# A nanobody against a DUF2958 domain-containing protein

The target is a DUF2958 domain-containing protein from Pseudomonadota: MTTLLNDTLRAQLRANSLFAAENHRFDPPPVVKLFTPNAGATWLLSELDAEDIAFGLCDLGMGFPELGFVSLAELEAFRGHWGLPIERDLHFIADKPLSAYAREAHLAGRIVA

The starting nanobody, numbered sequentially along its chain: QVQLVESGGGMVQPGGSLRLSCAASGFTFDRYSMSWVRRAPGKGPEWVSTINVKRDYISYAESVEGRFTISRDNAKNTLYLQMNSLKPEDTALYYCAKLNPSISEGPHIYWGQGTQVTVSS

Predicted complex (target, then binder):
């Protein structure tokens, strides 16, 4: 319970990162949804590279969700106002590619998931 | 320090074309998604288009799809928006925008000063 991602999720994220490096049009569904329990931030991540830099849809609660890179170490270290860590949504199941989530988020001004 | 400078706006008649540019500095340009956002008089910001160099993900708001084309030149650190078949409804101040994905360090969104596009007869 001390890590944000289990080994299965890490393996899938790394496999996606390796495949994406060789395939520019690769557009997988996001693997994991992370969120701040008492703030407005949400992430849908699809890749994790060898240096633990994740790629996905980032919504910091400012009305400007975007695809971007974020450090896993930064996510694991973050503590909100009440000292609460970022959490993983255990019920999240992706139903479309990351790009489709990004388009919906741009239109709504937030991640819809 | 991040700087974004938009240019290329102006007055044009309906049906006309303009090409906007955004000169970027102070960050590794090819590592970030870049967006165009517009603000019409008396209205809030409206997302227009996004380009992600990593995945060639390009998306457009429904109101501009088929008429506007976003592109980037990573060697020149420049983002572009080609606007064709312009309508009076496209009149707005156009900004390029960059998300800072760090949850720990702000500011979280960087904007330029914008470039005015006015479409009228």

All structures and outcomes here are computed predictions, with no experimental confirmation.

## The CDR3 and CDR2 loops

When the CDR3 swap S104R is modeled, the complex is destabilized. Serine hydrogen-bonds to target E74 through both backbone and side chain. Arginine keeps the backbone bond but only rests against the glutamate, forming no salt bridge. The short hydroxyl seems better placed than a long, positive side chain, and S104 stays.

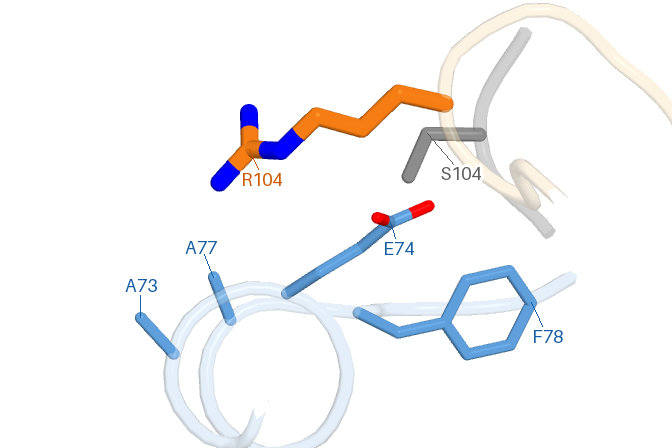
S104R beside target E74 and F78, with the old side chain gray, the new one orange and target residues blue. Only one of the repeated predictions is pictured each time, with dashes for its possible hydrogen bonds; the discussion ignores those that don't recur across predictions.

The CDR2 swap N52I leaves predicted affinity about the same. Either side chain lies against target L67, so the amide appears dispensable. Nearby, binder Y57 trades contacts with target F26 and D27 for a hydrogen bond to the backbone of target S99. The swap is not kept.

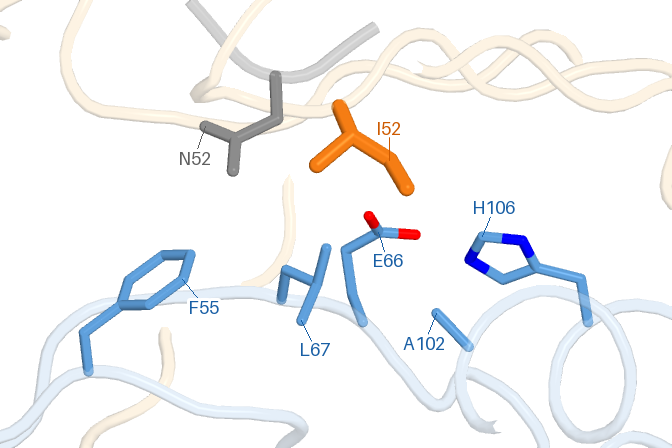
N52I among target F55, E66 and L67.

With V53D, also in CDR2, the starting design is predicted to be far outperformed. Neither residue touches the target steadily, so direct contacts do not explain the gain. The effect may pass through loop positioning: binder T50 gains a hydrogen bond to target H106, and binder P101 and S104 settle against target C58 and E74, respectively, although binder Y57 leaves target F26 and D27. This variant becomes the best design so far.

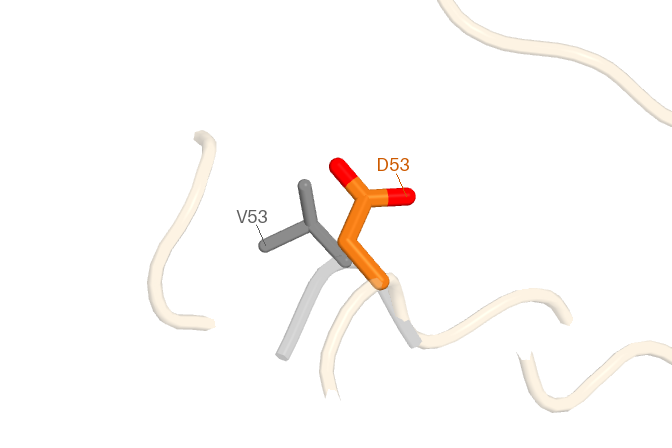
V53D, with no target residue close enough to be drawn.

Modeling I103M in CDR3 greatly destabilizes the complex. Isoleucine fits against target W43, L60, E74 and F78, and its backbone bonds to E74. Methionine keeps the two aromatic partners and reaches target A41, but gives up L60 and E74. A flexible chain may fill this largely nonpolar site less well than a compact one.

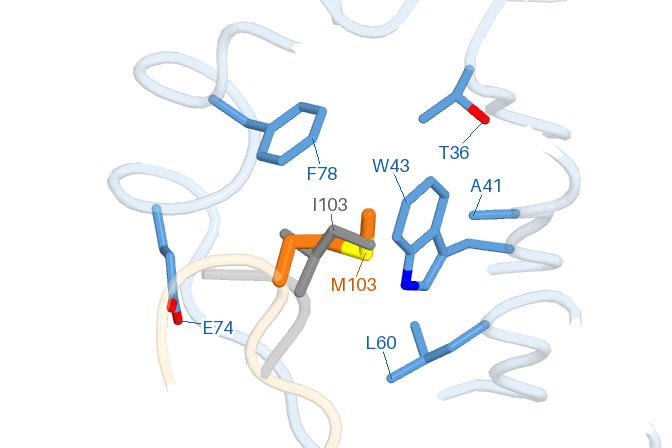
I103M among target A41, W43, L60, E74 and F78.

The CDR3 swap I109M severely compromises predicted affinity. Isoleucine covers target M62 and F64, whereas the methionine variant cannot be placed reliably on the target. Both residues are hydrophobic, which suggests that shape matters here too.

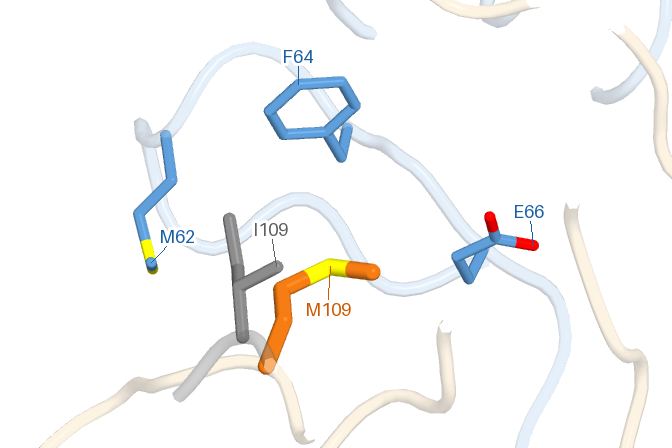
I109M near target M62 and F64.

## Around target E66, L67 and E74

If N52D is made, the best design so far is expected to remain much the better binder. Asparagine rests on target L67, but aspartate only grazes it and target F55. The contacts of binder T50 and P101 gained with V53D also disappear. Since isoleucine is tolerated here, the likely problem is a charge beside nonpolar side chains, perhaps aggravated by the binder's adjacent D53.

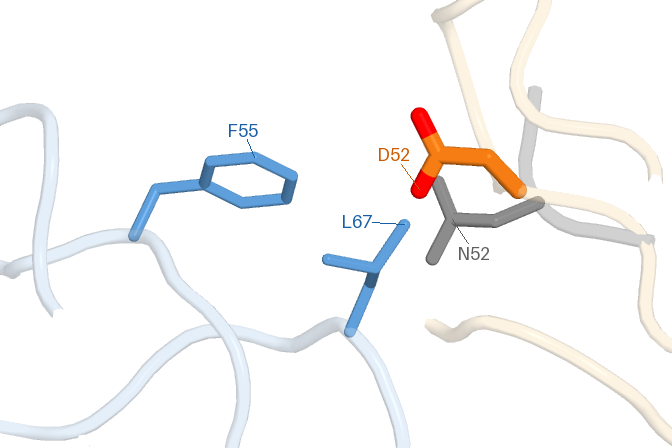
N52D beside target F55 and L67.

The modeled complex is strongly destabilized by T50K in CDR2. Threonine touches and hydrogen-bonds to both target E66 and H106, while lysine yields no dependable binding arrangement. Although its charge complements the glutamate, it is probably too long for the space.

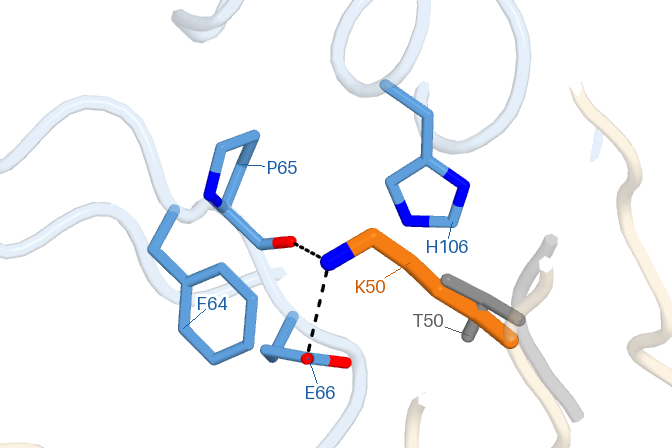
T50K near target F64, E66 and H106.

The CDR3 swap S102L sharply lowers predicted affinity. Leucine still touches target E74 but cannot replace serine's hydrogen bond, and binder S104 loses its side-chain bond to the same glutamate. Farther away, binder Y60 and E65 let go of target R103. The carboxylate of E74 appears to prefer a small hydrogen-bond donor here.

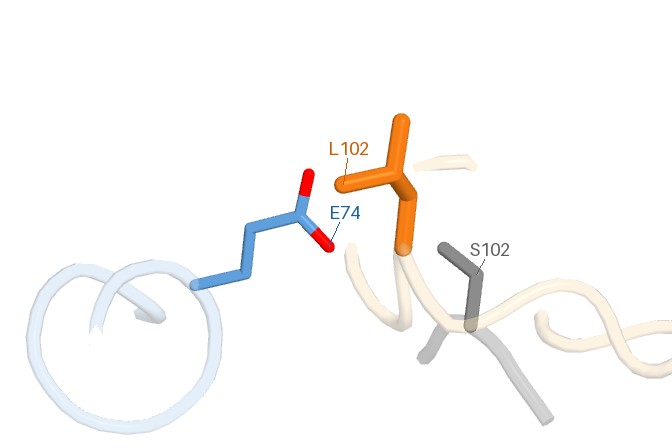
S102L beside target E74.

Should T50L go ahead, the best design so far is predicted to bind far better than the variant. Leucine lacks the hydroxyl that links target E66 and H106, and no trustworthy pose emerges. With charged and nonpolar replacements both faring badly, this position seems to need threonine's small size, its hydroxyl or both.

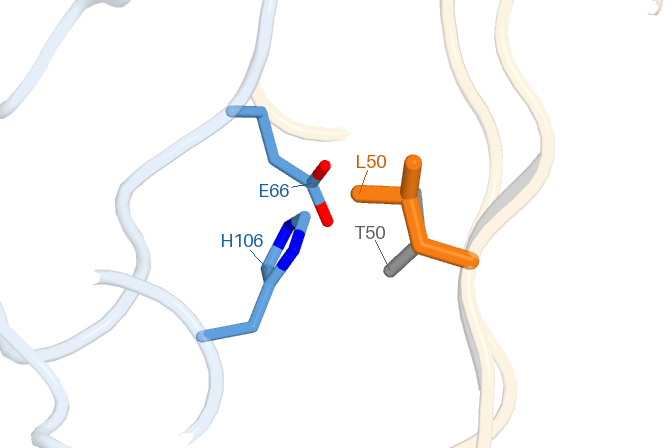
T50L laid onto the earlier design's pose, with target E66 and H106.

When I103P is modeled, the stability of the complex is essentially unaffected. Like methionine, proline keeps target W43 and F78 while losing L60 and E74, but it also reaches target L75 and I86. The backbone of binder P101 gains a bond to target W43. These gains may offset the lost hydrogen bonds, including those from binder S104 to target E74 and from binder Y60 to target R103. Isoleucine is retained.

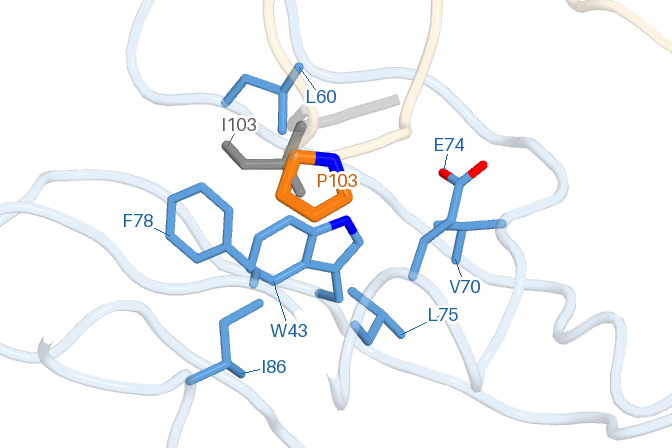
I103P among target W43, L75, F78 and I86.

## The flanks at target M62 and H106

The I109H swap heavily compromises predicted affinity. In place of isoleucine's contact with target M62 and F64, there is no reliable complex to inspect. A flat, polar ring is apparently no substitute for a branched hydrocarbon on this patch, any more than flexible methionine is.

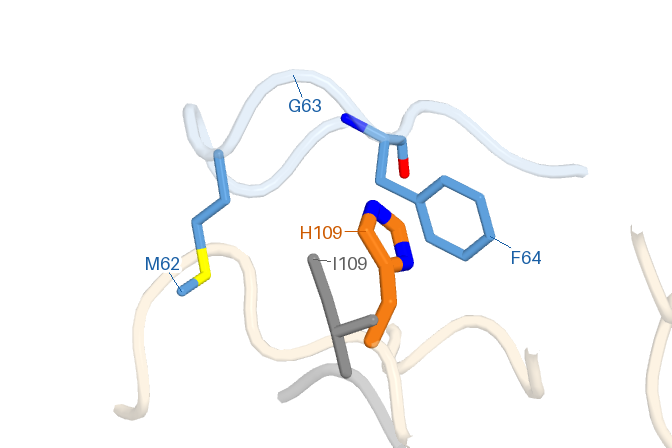
I109H laid onto the earlier design's pose, with target M62, G63 and F64.

If CDR2 takes Y57E, the best design so far is expected to stay far ahead. Tyrosine lies against target L67, S99, A102 and H106, and hydrogen-bonds to H106 and the backbone of target R103. Glutamate holds no lasting contact. The binder shifts, losing the bond from its T50 to target H106 and the links from its Y60 and E65 to target R103. The broad ring probably helps seat this whole flank.

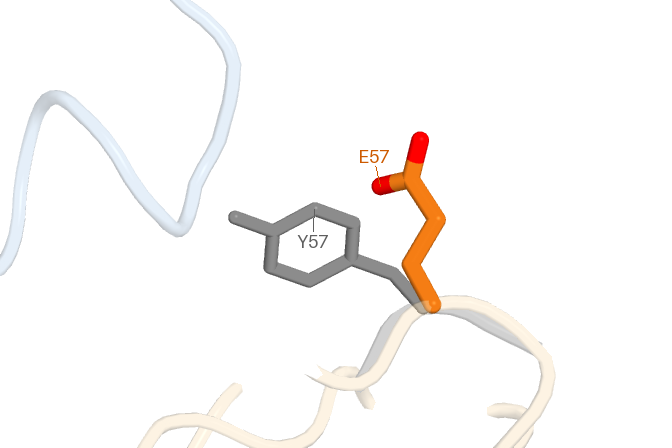
Y57E with the old binder laid onto the new pose and no target residue near enough to draw.

With the CDR2 swap R55I, the modeled complex is much less stable. Arginine forms a salt bridge with target E47, hydrogen-bonds to target S46 and the F26 backbone, and leans on target F26, P28 and F55. Isoleucine sustains none of this, and binder T50, N52 and K54 each lose an interaction too. Arginine's reach and charged tip both seem useful on this mixed surface.

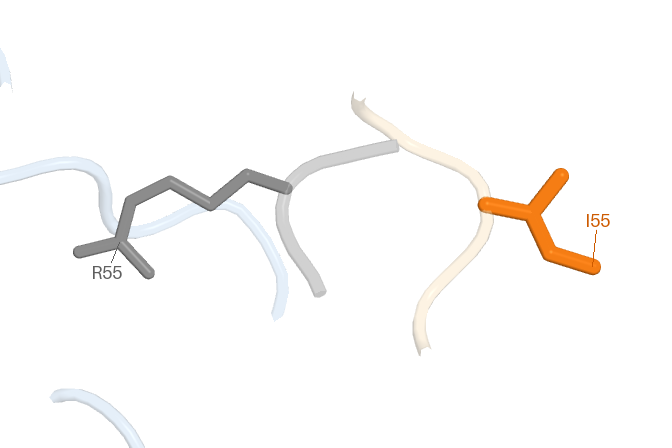
R55I with the old binder laid onto the new pose and no target residue within drawing range.

The CDR2 swap S59R greatly reduces predicted affinity. Serine only brushes target R103 and H106, yet the arginine variant finds no convincing placement. Crowding and repulsion from target R103 are plausible causes, so a light contact need not mean spare room.

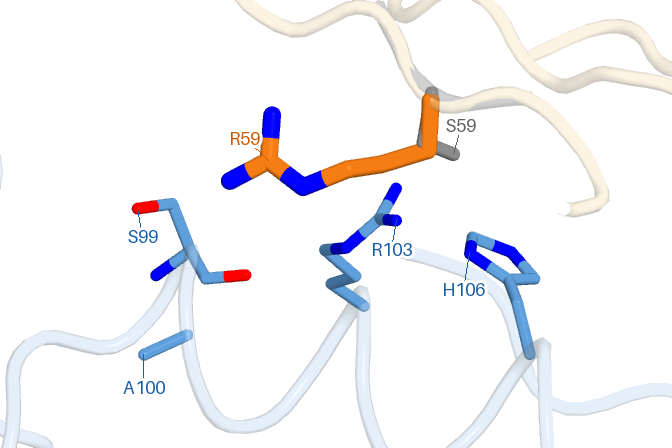
S59R laid onto the earlier design's pose, with target S99, R103 and H106.

## The strands bearing target F55 and F69

If S33I is made in CDR1, the best design so far remains by far the better predicted binder. Serine sits against target E66 and hydrogen-bonds to the backbone of target L67, while the variant has no well-defined pose. Isoleucine cannot make that side-chain bond and probably crowds the strand.

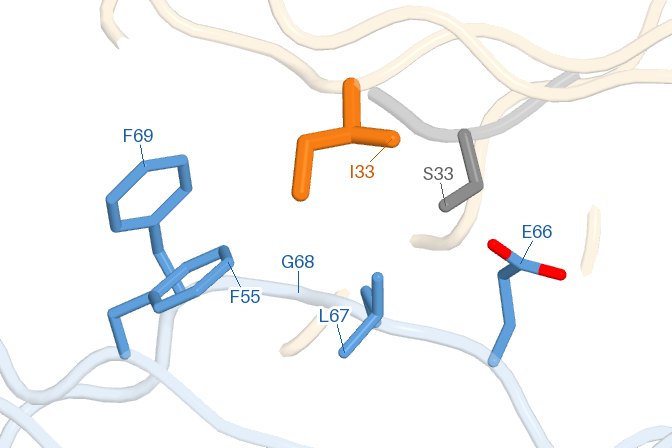
S33I near target E66, L67 and F69.

When the CDR2 swap K54Y is modeled, the complex is stabilized. Lysine forms a salt bridge with target E47 and touches target F55 and F69. Tyrosine contacts all three, replacing the salt bridge with a hydrogen bond, and binder L99 gains a contact with target C58. An aromatic ring likely suits the two phenylalanines better, while its hydroxyl still serves the glutamate. This variant, which also carries D53, becomes the best design so far.

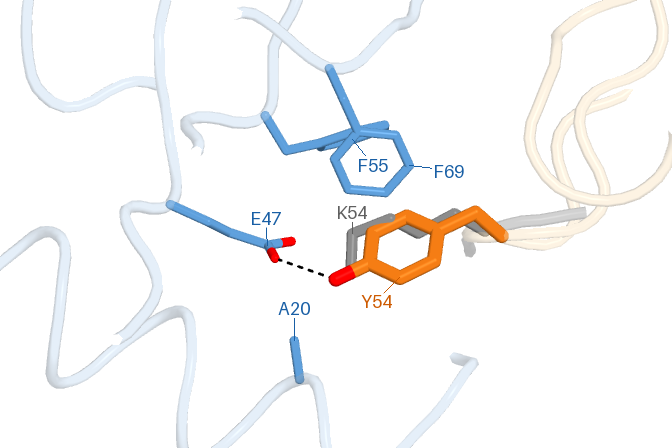
K54Y among target E47, F55 and F69.

The CDR1 swap R31I compromises predicted affinity. Arginine lies against target F69, which isoleucine scarcely reaches, and binder L99 loses its contact with target C58. Length may count for more than hydrophobicity here, and R31 stays.

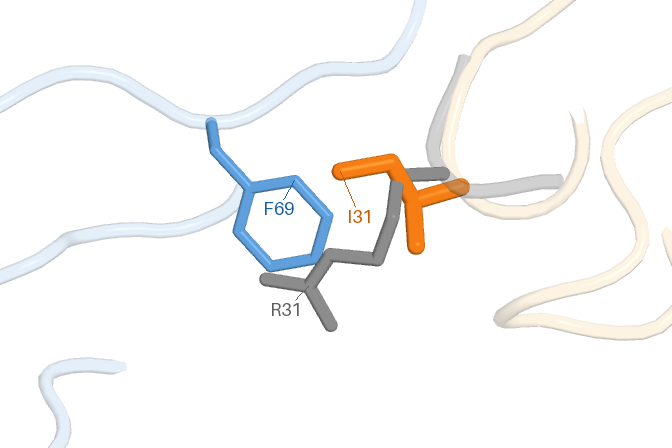
R31I beside target F69.

## The interface as a whole

The best design overall carries V53D/K54Y and is predicted to bind far better than the starting nanobody: QVQLVESGGGMVQPGGSLRLSCAASGFTFDRYSMSWVRRAPGKGPEWVSTINDYRDYISYAESVEGRFTISRDNAKNTLYLQMNSLKPEDTALYYCAKLNPSISEGPHIYWGQGTQVTVSS

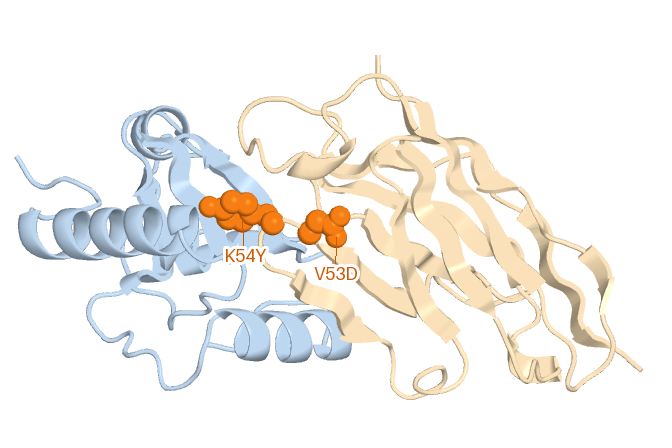
The final complex, with the target pale blue, the binder pale orange and the side chains changed by V53D/K54Y as orange spheres.

The predictions favor large side chains with polar tips where the target mixes nonpolar surface with hydrogen-bonding groups. Binder Y54 and R55 serve target E47 and F55, binder R31 reaches target F69, and binder Y57 spans the target helix from S99 to H106. Aspartate is favored over valine at binder position 53, apparently for indirect reasons.

Small hydroxyl residues are preferred at binder S33 and T50 near target E66, at binder S59 near target H106, and at binder S102 and S104 around target E74. Nonpolar patches favor compact shapes: isoleucine or proline at binder position 103 against target W43 and F78, and isoleucine at binder position 109 against target M62 and F64.

On the binder, the predictions argue against enlarging those hydroxyl residues, placing a negative charge at 52 or 57, shortening the arginines at 31 and 55 to isoleucine, or using methionine at 103 and either methionine or histidine at 109.